Side-chain edits in a minibinder against a YdhG-like protein

The target is a bacterial YdhG-like domain-containing protein. Its binding site spans helix, strand and loop residues, combining aromatic and methionine side chains with several lysines on the loops.

Target sequence: MNQSNFQIIFNQLRTFLKKHENELIVKTDSEATYYLDSERVFQKNNKPYFFGSVSIKKNYVSYYLMPVYVFPELLDHISPELKKRMQGKSCFNFKTNDEELFEELGELTDQSFERFKKEGMI

Starting sequence of the 67-residue minibinder: MTEEEKLIIQIKEAEDELIELRRQLREAKAEKNKDYDRIEDLELWIEQAEIWLGVLKSRLEYVRANQ

Folding the sequences together gives this model.
């Protein structure tokens, strides 16, 4: 199956994560997945705090943003339309290009990054 | 509510979520025609929830030790 639409979506969403890469660790950077960890680790198991990722899946592009799981008040002001794209507590799934939702998600990503910095997780 | 009481609630919620996620992962792995995207998502989320539960428990230990 041709997934060229998903590649367009992936490339746009990747930019929101890539903006912050200089203060994070790029764990995966491929044509289908972009994955960022923090430099900070949970000391008891030495595993890094996950920040976010975007991945092309069979049926959608998935955008993961760990700070909204940890600090759900970050979601208090997102539109109902963006909230409808959530699966679980920290994943947003997209099948189509929606510039307004993507702009909103970019703003949420910036707020999420600043919140993790404030809390010492970055 | 005290910080200790808030942490106890958060820990319980995270523990309940992990039980449900692990159940879903077992179900997904038992399917004849496996959805590997779903399995990968569940494995990722379980790992992250385990890290967060550990953070909450460490915070609770700290709060109790400094009362």
């Amino acid at each position: 199956m041709n997934q060229s639409n998903f590649q367009i979506i992936f490339n746009q969403l990747r930019t929101f994560l890539k903006k912050h890469e200089n203060e994070l660790i790029v764990k995966t950077d491929s044509e289908a997945t972009y994955y960022l960890d923090s430099e900070r680790v949970f000391q008891k198991n030495n595993k890094p705090y996950f920040f976010g990722s975007v991945s092309i899946k069979k049926n959608y592009v998935s955008y993961y943003l760990m700070p909204v799981y940890v600090f759900p008040e970050l979601l208090d002001h997102i539109s109902p339309e963006l909230k409808k794209r959530m699966q679980g507590k920290s994943c947003f799934n997209f099948k189509t290009n929606d510039e307004e939702l993507f702009e909103e998600l970019g703003e949420l990503t910036d707020q999420s990054f600043e919140r993790f910095k404030k809390e010492g997780m970055i | 509510m005290t910080e200790e009481e808030k942490l106890i609630i958060q820990i319980k919620e995270a523990e309940d979520e992990l039980i449900e996620l692990r159940r879903q992962l077992r179900e997904a792995k038992a399917e004849k025609n496996k959805d590997y995207d779903r399995i990968e998502d569940l494995e990722l989320w379980i790992e992250q929830a385990e890290i967060w539960l550990g953070v909450l428990k460490s915070r609770l230990e700290y709060v109790r030790a400094n009362q």

The binder's second helix makes most of the starting contacts. One end meets target Lys57, the middle lies against target Phe50, Tyr64, Met66 and Tyr69, and the other end reaches target Phe42 and Lys44. All structures and effects on binding here are computed from a model's assessment of the interface, rather than measured. Each mutant is compared with the parent sequence, meaning the best design up to that point.

What happens when D41Q is combined with L44Y? Predicted binding is weaker, and the parent sequence stays. Binder Asp41 ordinarily forms a salt bridge with target Lys57 and a hydrogen bond with target Tyr64, while binder Leu44 rests against target Tyr35 and Tyr64. Losing the charge or adding a bulky ring could be responsible, but the mutant cannot be placed reliably on the target.

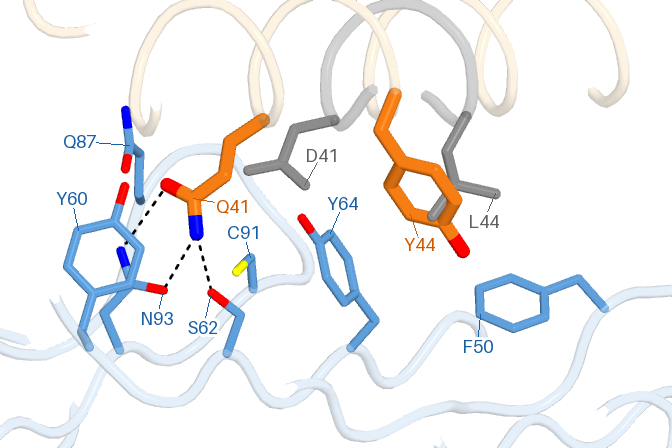
D41Q and L44Y near target Phe50, Tyr60 and Tyr64, with old side chains gray, new ones orange and target residues blue. Here and below, any dashes link polar atoms that lie close in one sampled model; the text counts only contacts that most of the models share.

How do A49D and S58V fare? The mutant is predicted to bind more weakly and is set aside. In the parent sequence, binder Ala49 grazes target Tyr69, and binder Ser58 touches target Phe42 and hydrogen-bonds to target Lys44. The new contacts are uncertain, though valine lacks serine's hydroxyl and aspartate may be costly beside an aromatic surface.

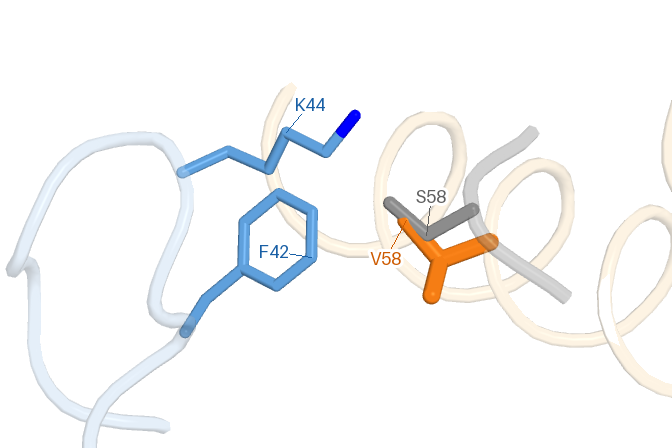
S58V beside target Phe42 and Lys44.

What is the effect of D37I with E40S? The pair weakens predicted binding and is dropped. Binder Asp37 lies against target Lys57 and hydrogen-bonds to the backbone of target Lys58, while binder Glu40 forms a salt bridge with Lys57. No dependable arrangement emerges for the mutant, but removing two acids plausibly reduces attraction to this positive loop.

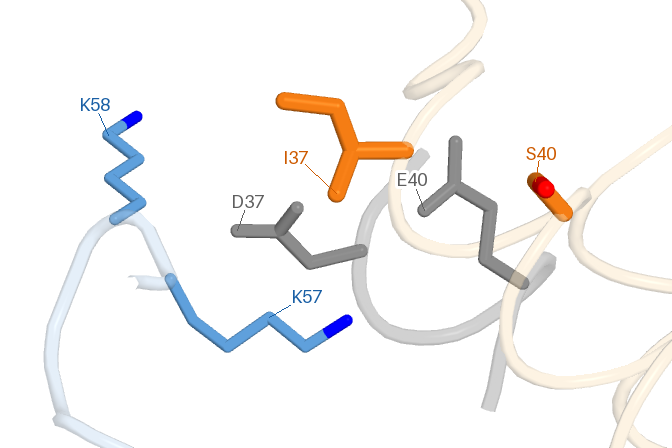
D37I and E40S with target Lys57 and Lys58.

How does a mutant carrying Q48L and I51Y compare? Its predicted binding is weaker, so neither edit is kept. Binder Gln48 sits against target Phe50 and Met66, and binder Ile51 against target Phe42 and Lys47. The edits remove a polar tip at one position and add a large phenol at the other. With the mutant's placement unresolved, the contacts cannot show which matters.

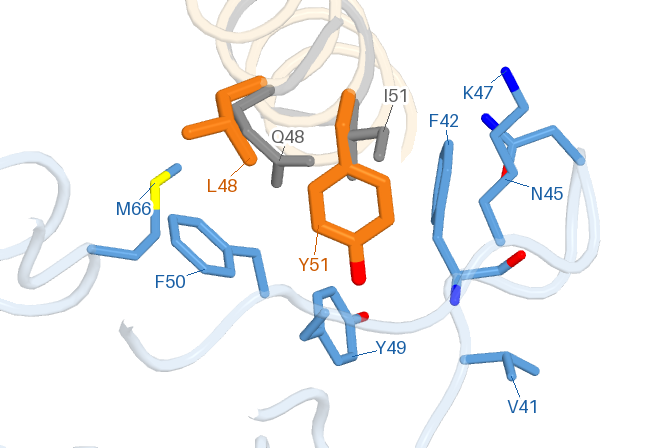
Q48L and I51Y laid onto the parent's pose, near target Phe42, Lys47, Phe50 and Met66.

What follows from W45N together with W52K? This mutant is predicted to bind more weakly, leaving the parent sequence in place. Binder Trp45 only brushes target Ser90, whereas binder Trp52 covers target Tyr69, Val70 and Met121. Exchanging that broad ring for a charged chain probably suits the hydrophobic patch poorly, although the mutant's structure is too uncertain to confirm it.

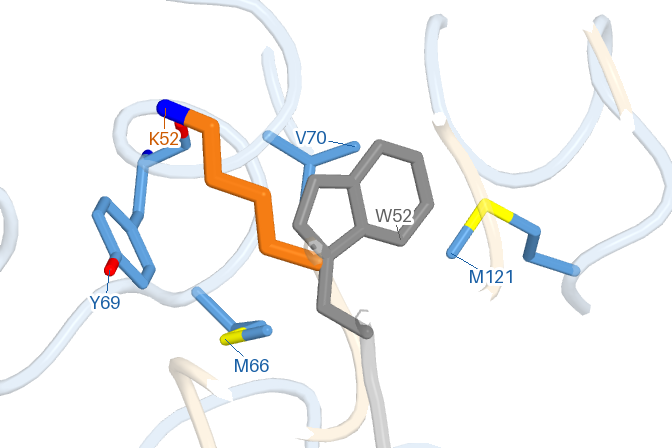
W52K among target Met66, Tyr69, Val70 and Met121.

What do E17H and Q48K do? Predicted binding is much stronger, and this mutant becomes the parent sequence. Binder Lys48 keeps glutamine's contacts with target Phe50 and Met66 and adds a hydrogen bond to target Tyr35. Lysine's long carbon chain and terminal amine seem suited to a nonpolar surface with a hydroxyl nearby. On the binder's first helix, His17 keeps the hydrogen bond to target Tyr69 but gives up the salt bridge to target Lys89. Elsewhere, binder Ala49 settles against Tyr69, and binder Ser58 loses its hydrogen bond. Neither edit can be credited alone.

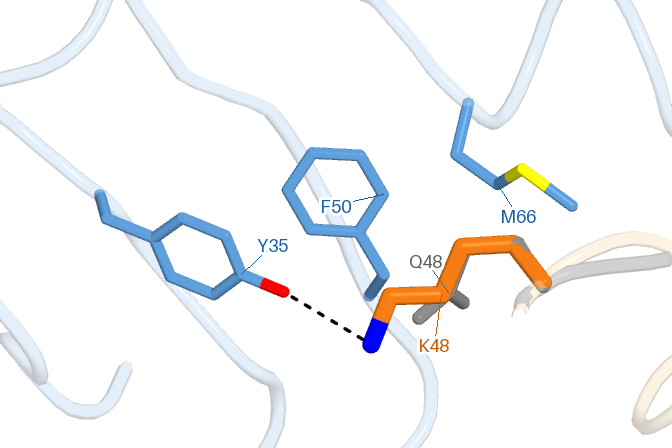
Q48K with target Tyr35, Phe50 and Met66.

How does this parent sequence respond to K48F and A49Y? Predicted binding becomes far weaker, and both edits are discarded. Phenylalanine cannot supply the hydrogen bond from binder Lys48 to target Tyr35, and tyrosine may crowd the spot where binder Ala49 meets target Tyr69. Both explanations are inferences, since the mutant has no trustworthy modelled position.

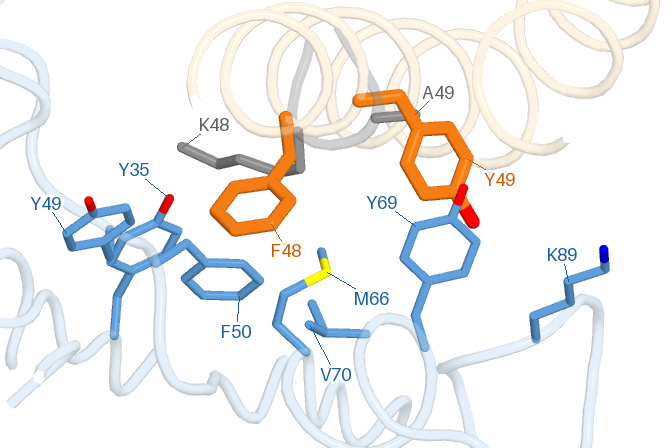
K48F and A49Y near target Tyr35, Phe50, Met66 and Tyr69.

What comes of pairing E40Y with W52F? The mutant is predicted to bind much more weakly and is not kept. Binder Tyr40 only skims target Lys57 and Tyr64, where glutamate made a salt bridge to the lysine. Binder Phe52 retains target Val70 and Met121 and picks up target Tyr49 and Met66, but loses Tyr69. The missing charge, the smaller ring or both may account for the drop.

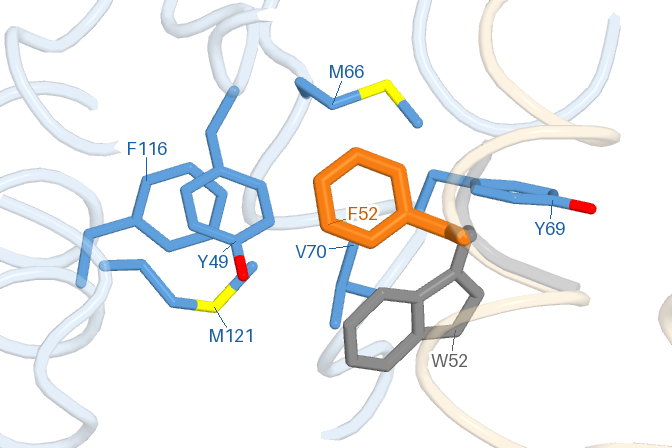
W52F among target Tyr49, Met66, Tyr69, Val70 and Met121.

What happens with two glycines, D37G and L44G? Predicted binding is far weaker, so the parent sequence stands. The edits remove the binder side chains that rest on target Lys57 and Tyr64, respectively, and the resulting complex cannot be modelled with confidence. Glycine also tends to destabilize helices, so the harm may extend to the binder's main contact helix.

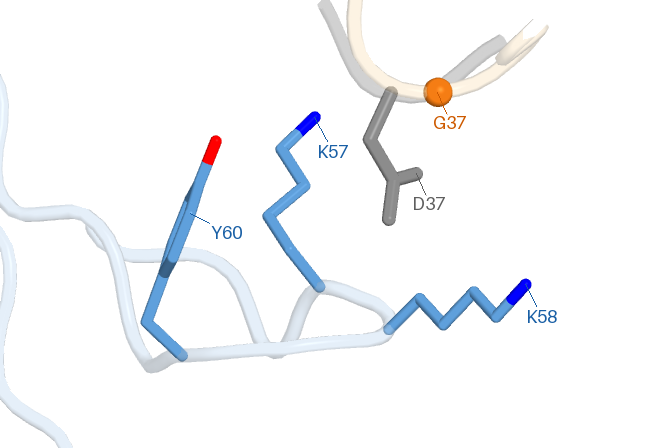
D37G beside target Lys57, Lys58 and Tyr60.

How do A14V and H17D, both on the first helix, affect the design? They give stronger predicted binding and enter the parent sequence. Binder Asp17 preserves the hydrogen bond to target Tyr69 and the packing against Tyr69 and Lys89, while adding a salt bridge to that lysine. Binder Val14, like the alanine before it, makes only glancing contact with Tyr69. The charge pair is a plausible contributor, though the edits are not tested separately.

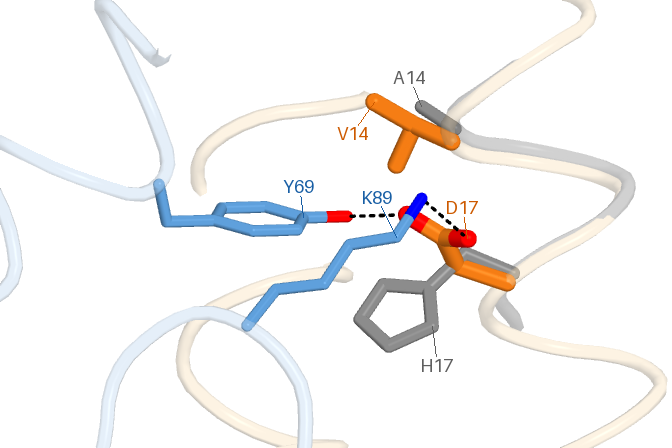
A14V and H17D with target Tyr69 and Lys89.

What is the result of D17E plus L44I? This mutant is predicted to bind far more weakly and is dropped. Binder Glu17 still hydrogen-bonds to target Tyr69 but lacks the salt bridge to target Lys89, while binder Ile44 touches target Tyr64 as leucine does. Binder Trp45 and Ile51 lose some packing, and binder Asp37 gains loop contacts. Glutamate does form the Lys89 bridge in the starting design, so its length alone is an unlikely cause, and the contacts do not fully explain so large a loss.

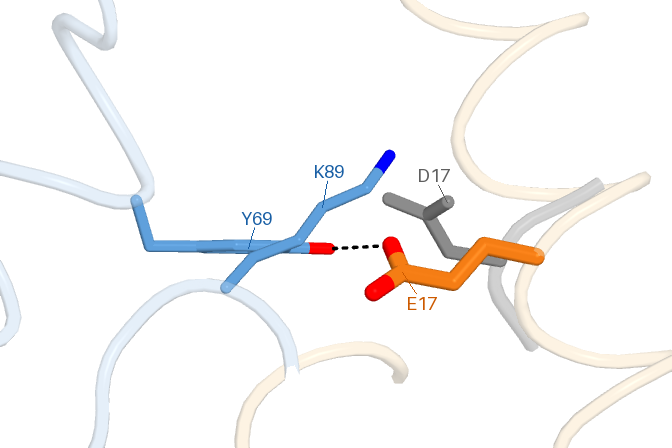
D17E beside target Tyr69 and Lys89.

What does K48F do alongside E61D? Predicted binding is weaker, and the parent sequence is retained. Binder Phe48 spreads across target Phe50, Met66, Tyr69 and Val70 but forfeits the hydrogen bond to target Tyr35. The shorter binder Asp61 loses the salt bridge to target Lys44, and binder Ser58 loses its packing too. These losses may outweigh the gains, which include a salt bridge from binder Glu47 to target Lys47.

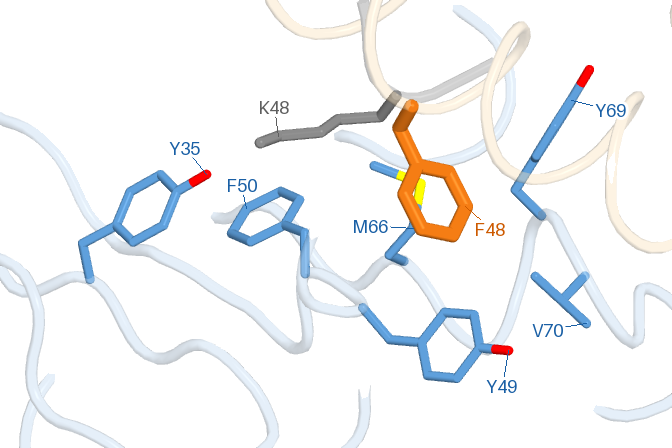
K48F among target Tyr35, Phe50, Met66, Tyr69 and Val70.

How does I51F fare on its own? The mutant is predicted to bind more tightly and becomes the parent sequence. Where binder Ile51 rests on target Lys47, Phe51 reaches target Phe42, Lys47, Pro48 and Tyr49. Binder Asp41 also switches its hydrogen bond from target Tyr64 to Tyr60, and binder Trp45 trades target Ser90 for Gln87 and Cys91. The gain belongs to this one edit, probably because the ring fills the loop more completely. The earlier mutant with tyrosine here differs in both its hydroxyl and its background, which includes Q48L.

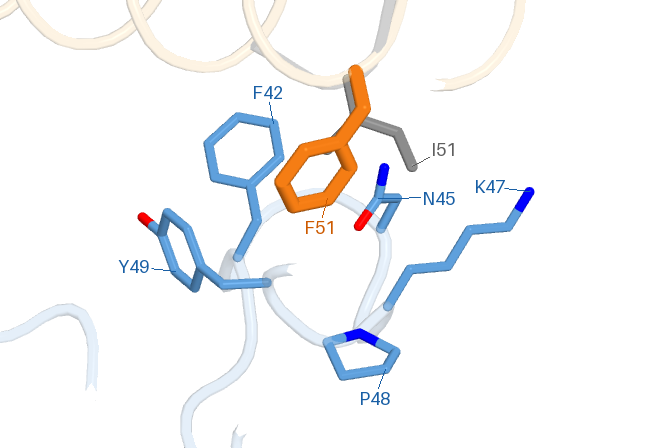
I51F with target Phe42, Lys47, Pro48 and Tyr49.

What is the effect of L44A with R59Q? Predicted binding is about the same, and the edits are not carried forward. Binder Ala44 keeps only a trace of leucine's contact with target Tyr64, and binder Gln59 loses arginine's faint touch on target Met121. Binder Asp37 gains contact with target Lys58. Neither replaced side chain appears essential in this background.

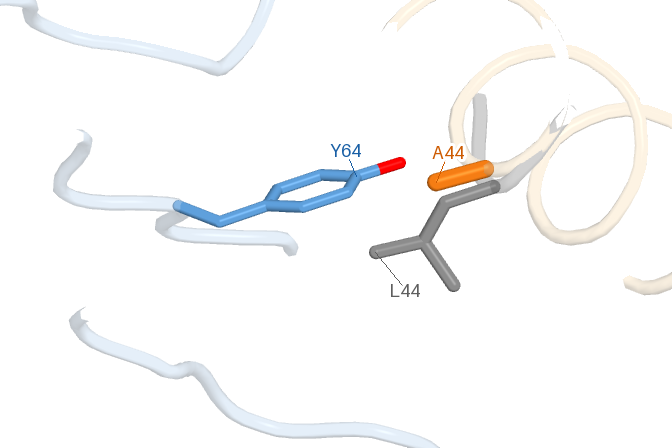
L44A beside target Tyr64.

How does W45I alone compare? It leaves predicted binding essentially unchanged, so the parent sequence keeps tryptophan. Binder Ile45 holds on to target Tyr64 and Cys91 but no longer reaches Gln87 or Gly88, while binder Asp37 adds contacts with target Lys58, Asn59 and Tyr60. A smaller hydrophobic side chain seems sufficient, perhaps helped by those adjustments.

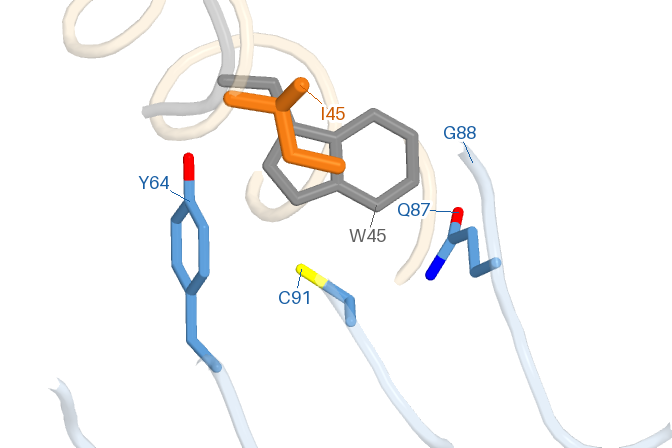
W45I near target Tyr64, Gln87, Gly88 and Cys91.

What happens when L44F accompanies E61Q? The mutant is predicted to bind more weakly and is set aside. Binder Phe44 adds target Tyr35 and Phe50 to its contact with Tyr64, but binder Lys48 loses its own contact with Tyr64. Binder Gln61 offers target Lys44 a hydrogen bond in place of a salt bridge. Crowding by the ring or the loss of charge could explain the result.

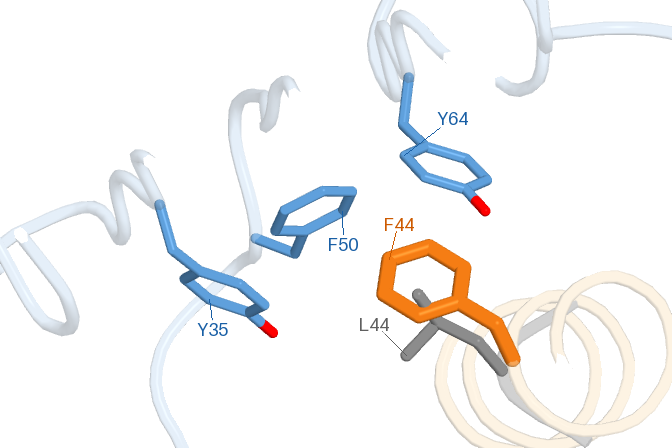
L44F with target Tyr35, Phe50 and Tyr64.

The best design in the series carries A14V, E17D, Q48K and I51F relative to the start. Its interface is modelled with confidence, and its predicted binding is much stronger than that of the starting design.

Final sequence: MTEEEKLIIQIKEVEDDLIELRRQLREAKAEKNKDYDRIEDLELWIEKAEFWLGVLKSRLEYVRANQ

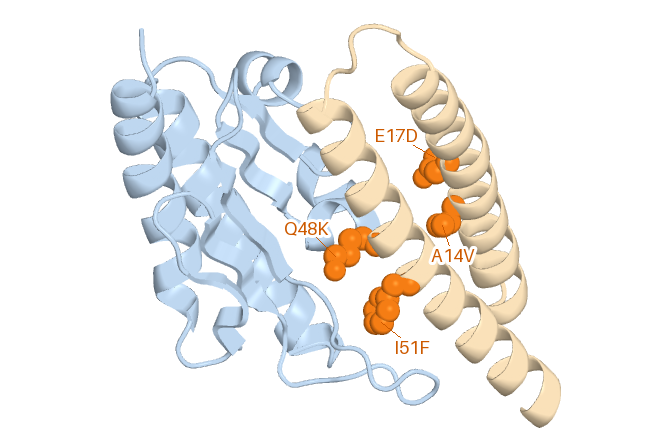
The final complex, with the target pale blue, the binder pale orange and side chains that differ from the start as orange spheres.

Against this target, the predictions favor a helix with aromatic side chains in the middle and acids toward both ends. Binder Phe51 fits the target loop from Phe42 to Tyr49, the only gain traced to a single edit. Binder Trp52 covers target Tyr69, Val70 and Met121, with binder Ala49 and Val55 adding compact contacts nearby. Binder Lys48 combines nonpolar packing with a hydrogen bond to target Tyr35. Around this center, binder Asp37, Glu40 and Asp41 face target Lys57, binder Ser58 and Glu61 meet target Lys44, and binder Asp17 pairs with target Lys89 while binder Val14 rests on target Tyr69.

The predictions tolerate alanine at binder position 44 and isoleucine at 45. They disfavor mutants that remove the second helix's lysine-facing acids, shorten Glu61, replace Trp52, make position 48 purely hydrophobic, put rings at 44 or 49, or introduce glycines into that helix. These cautions come from paired edits, so each is less certain for any one position.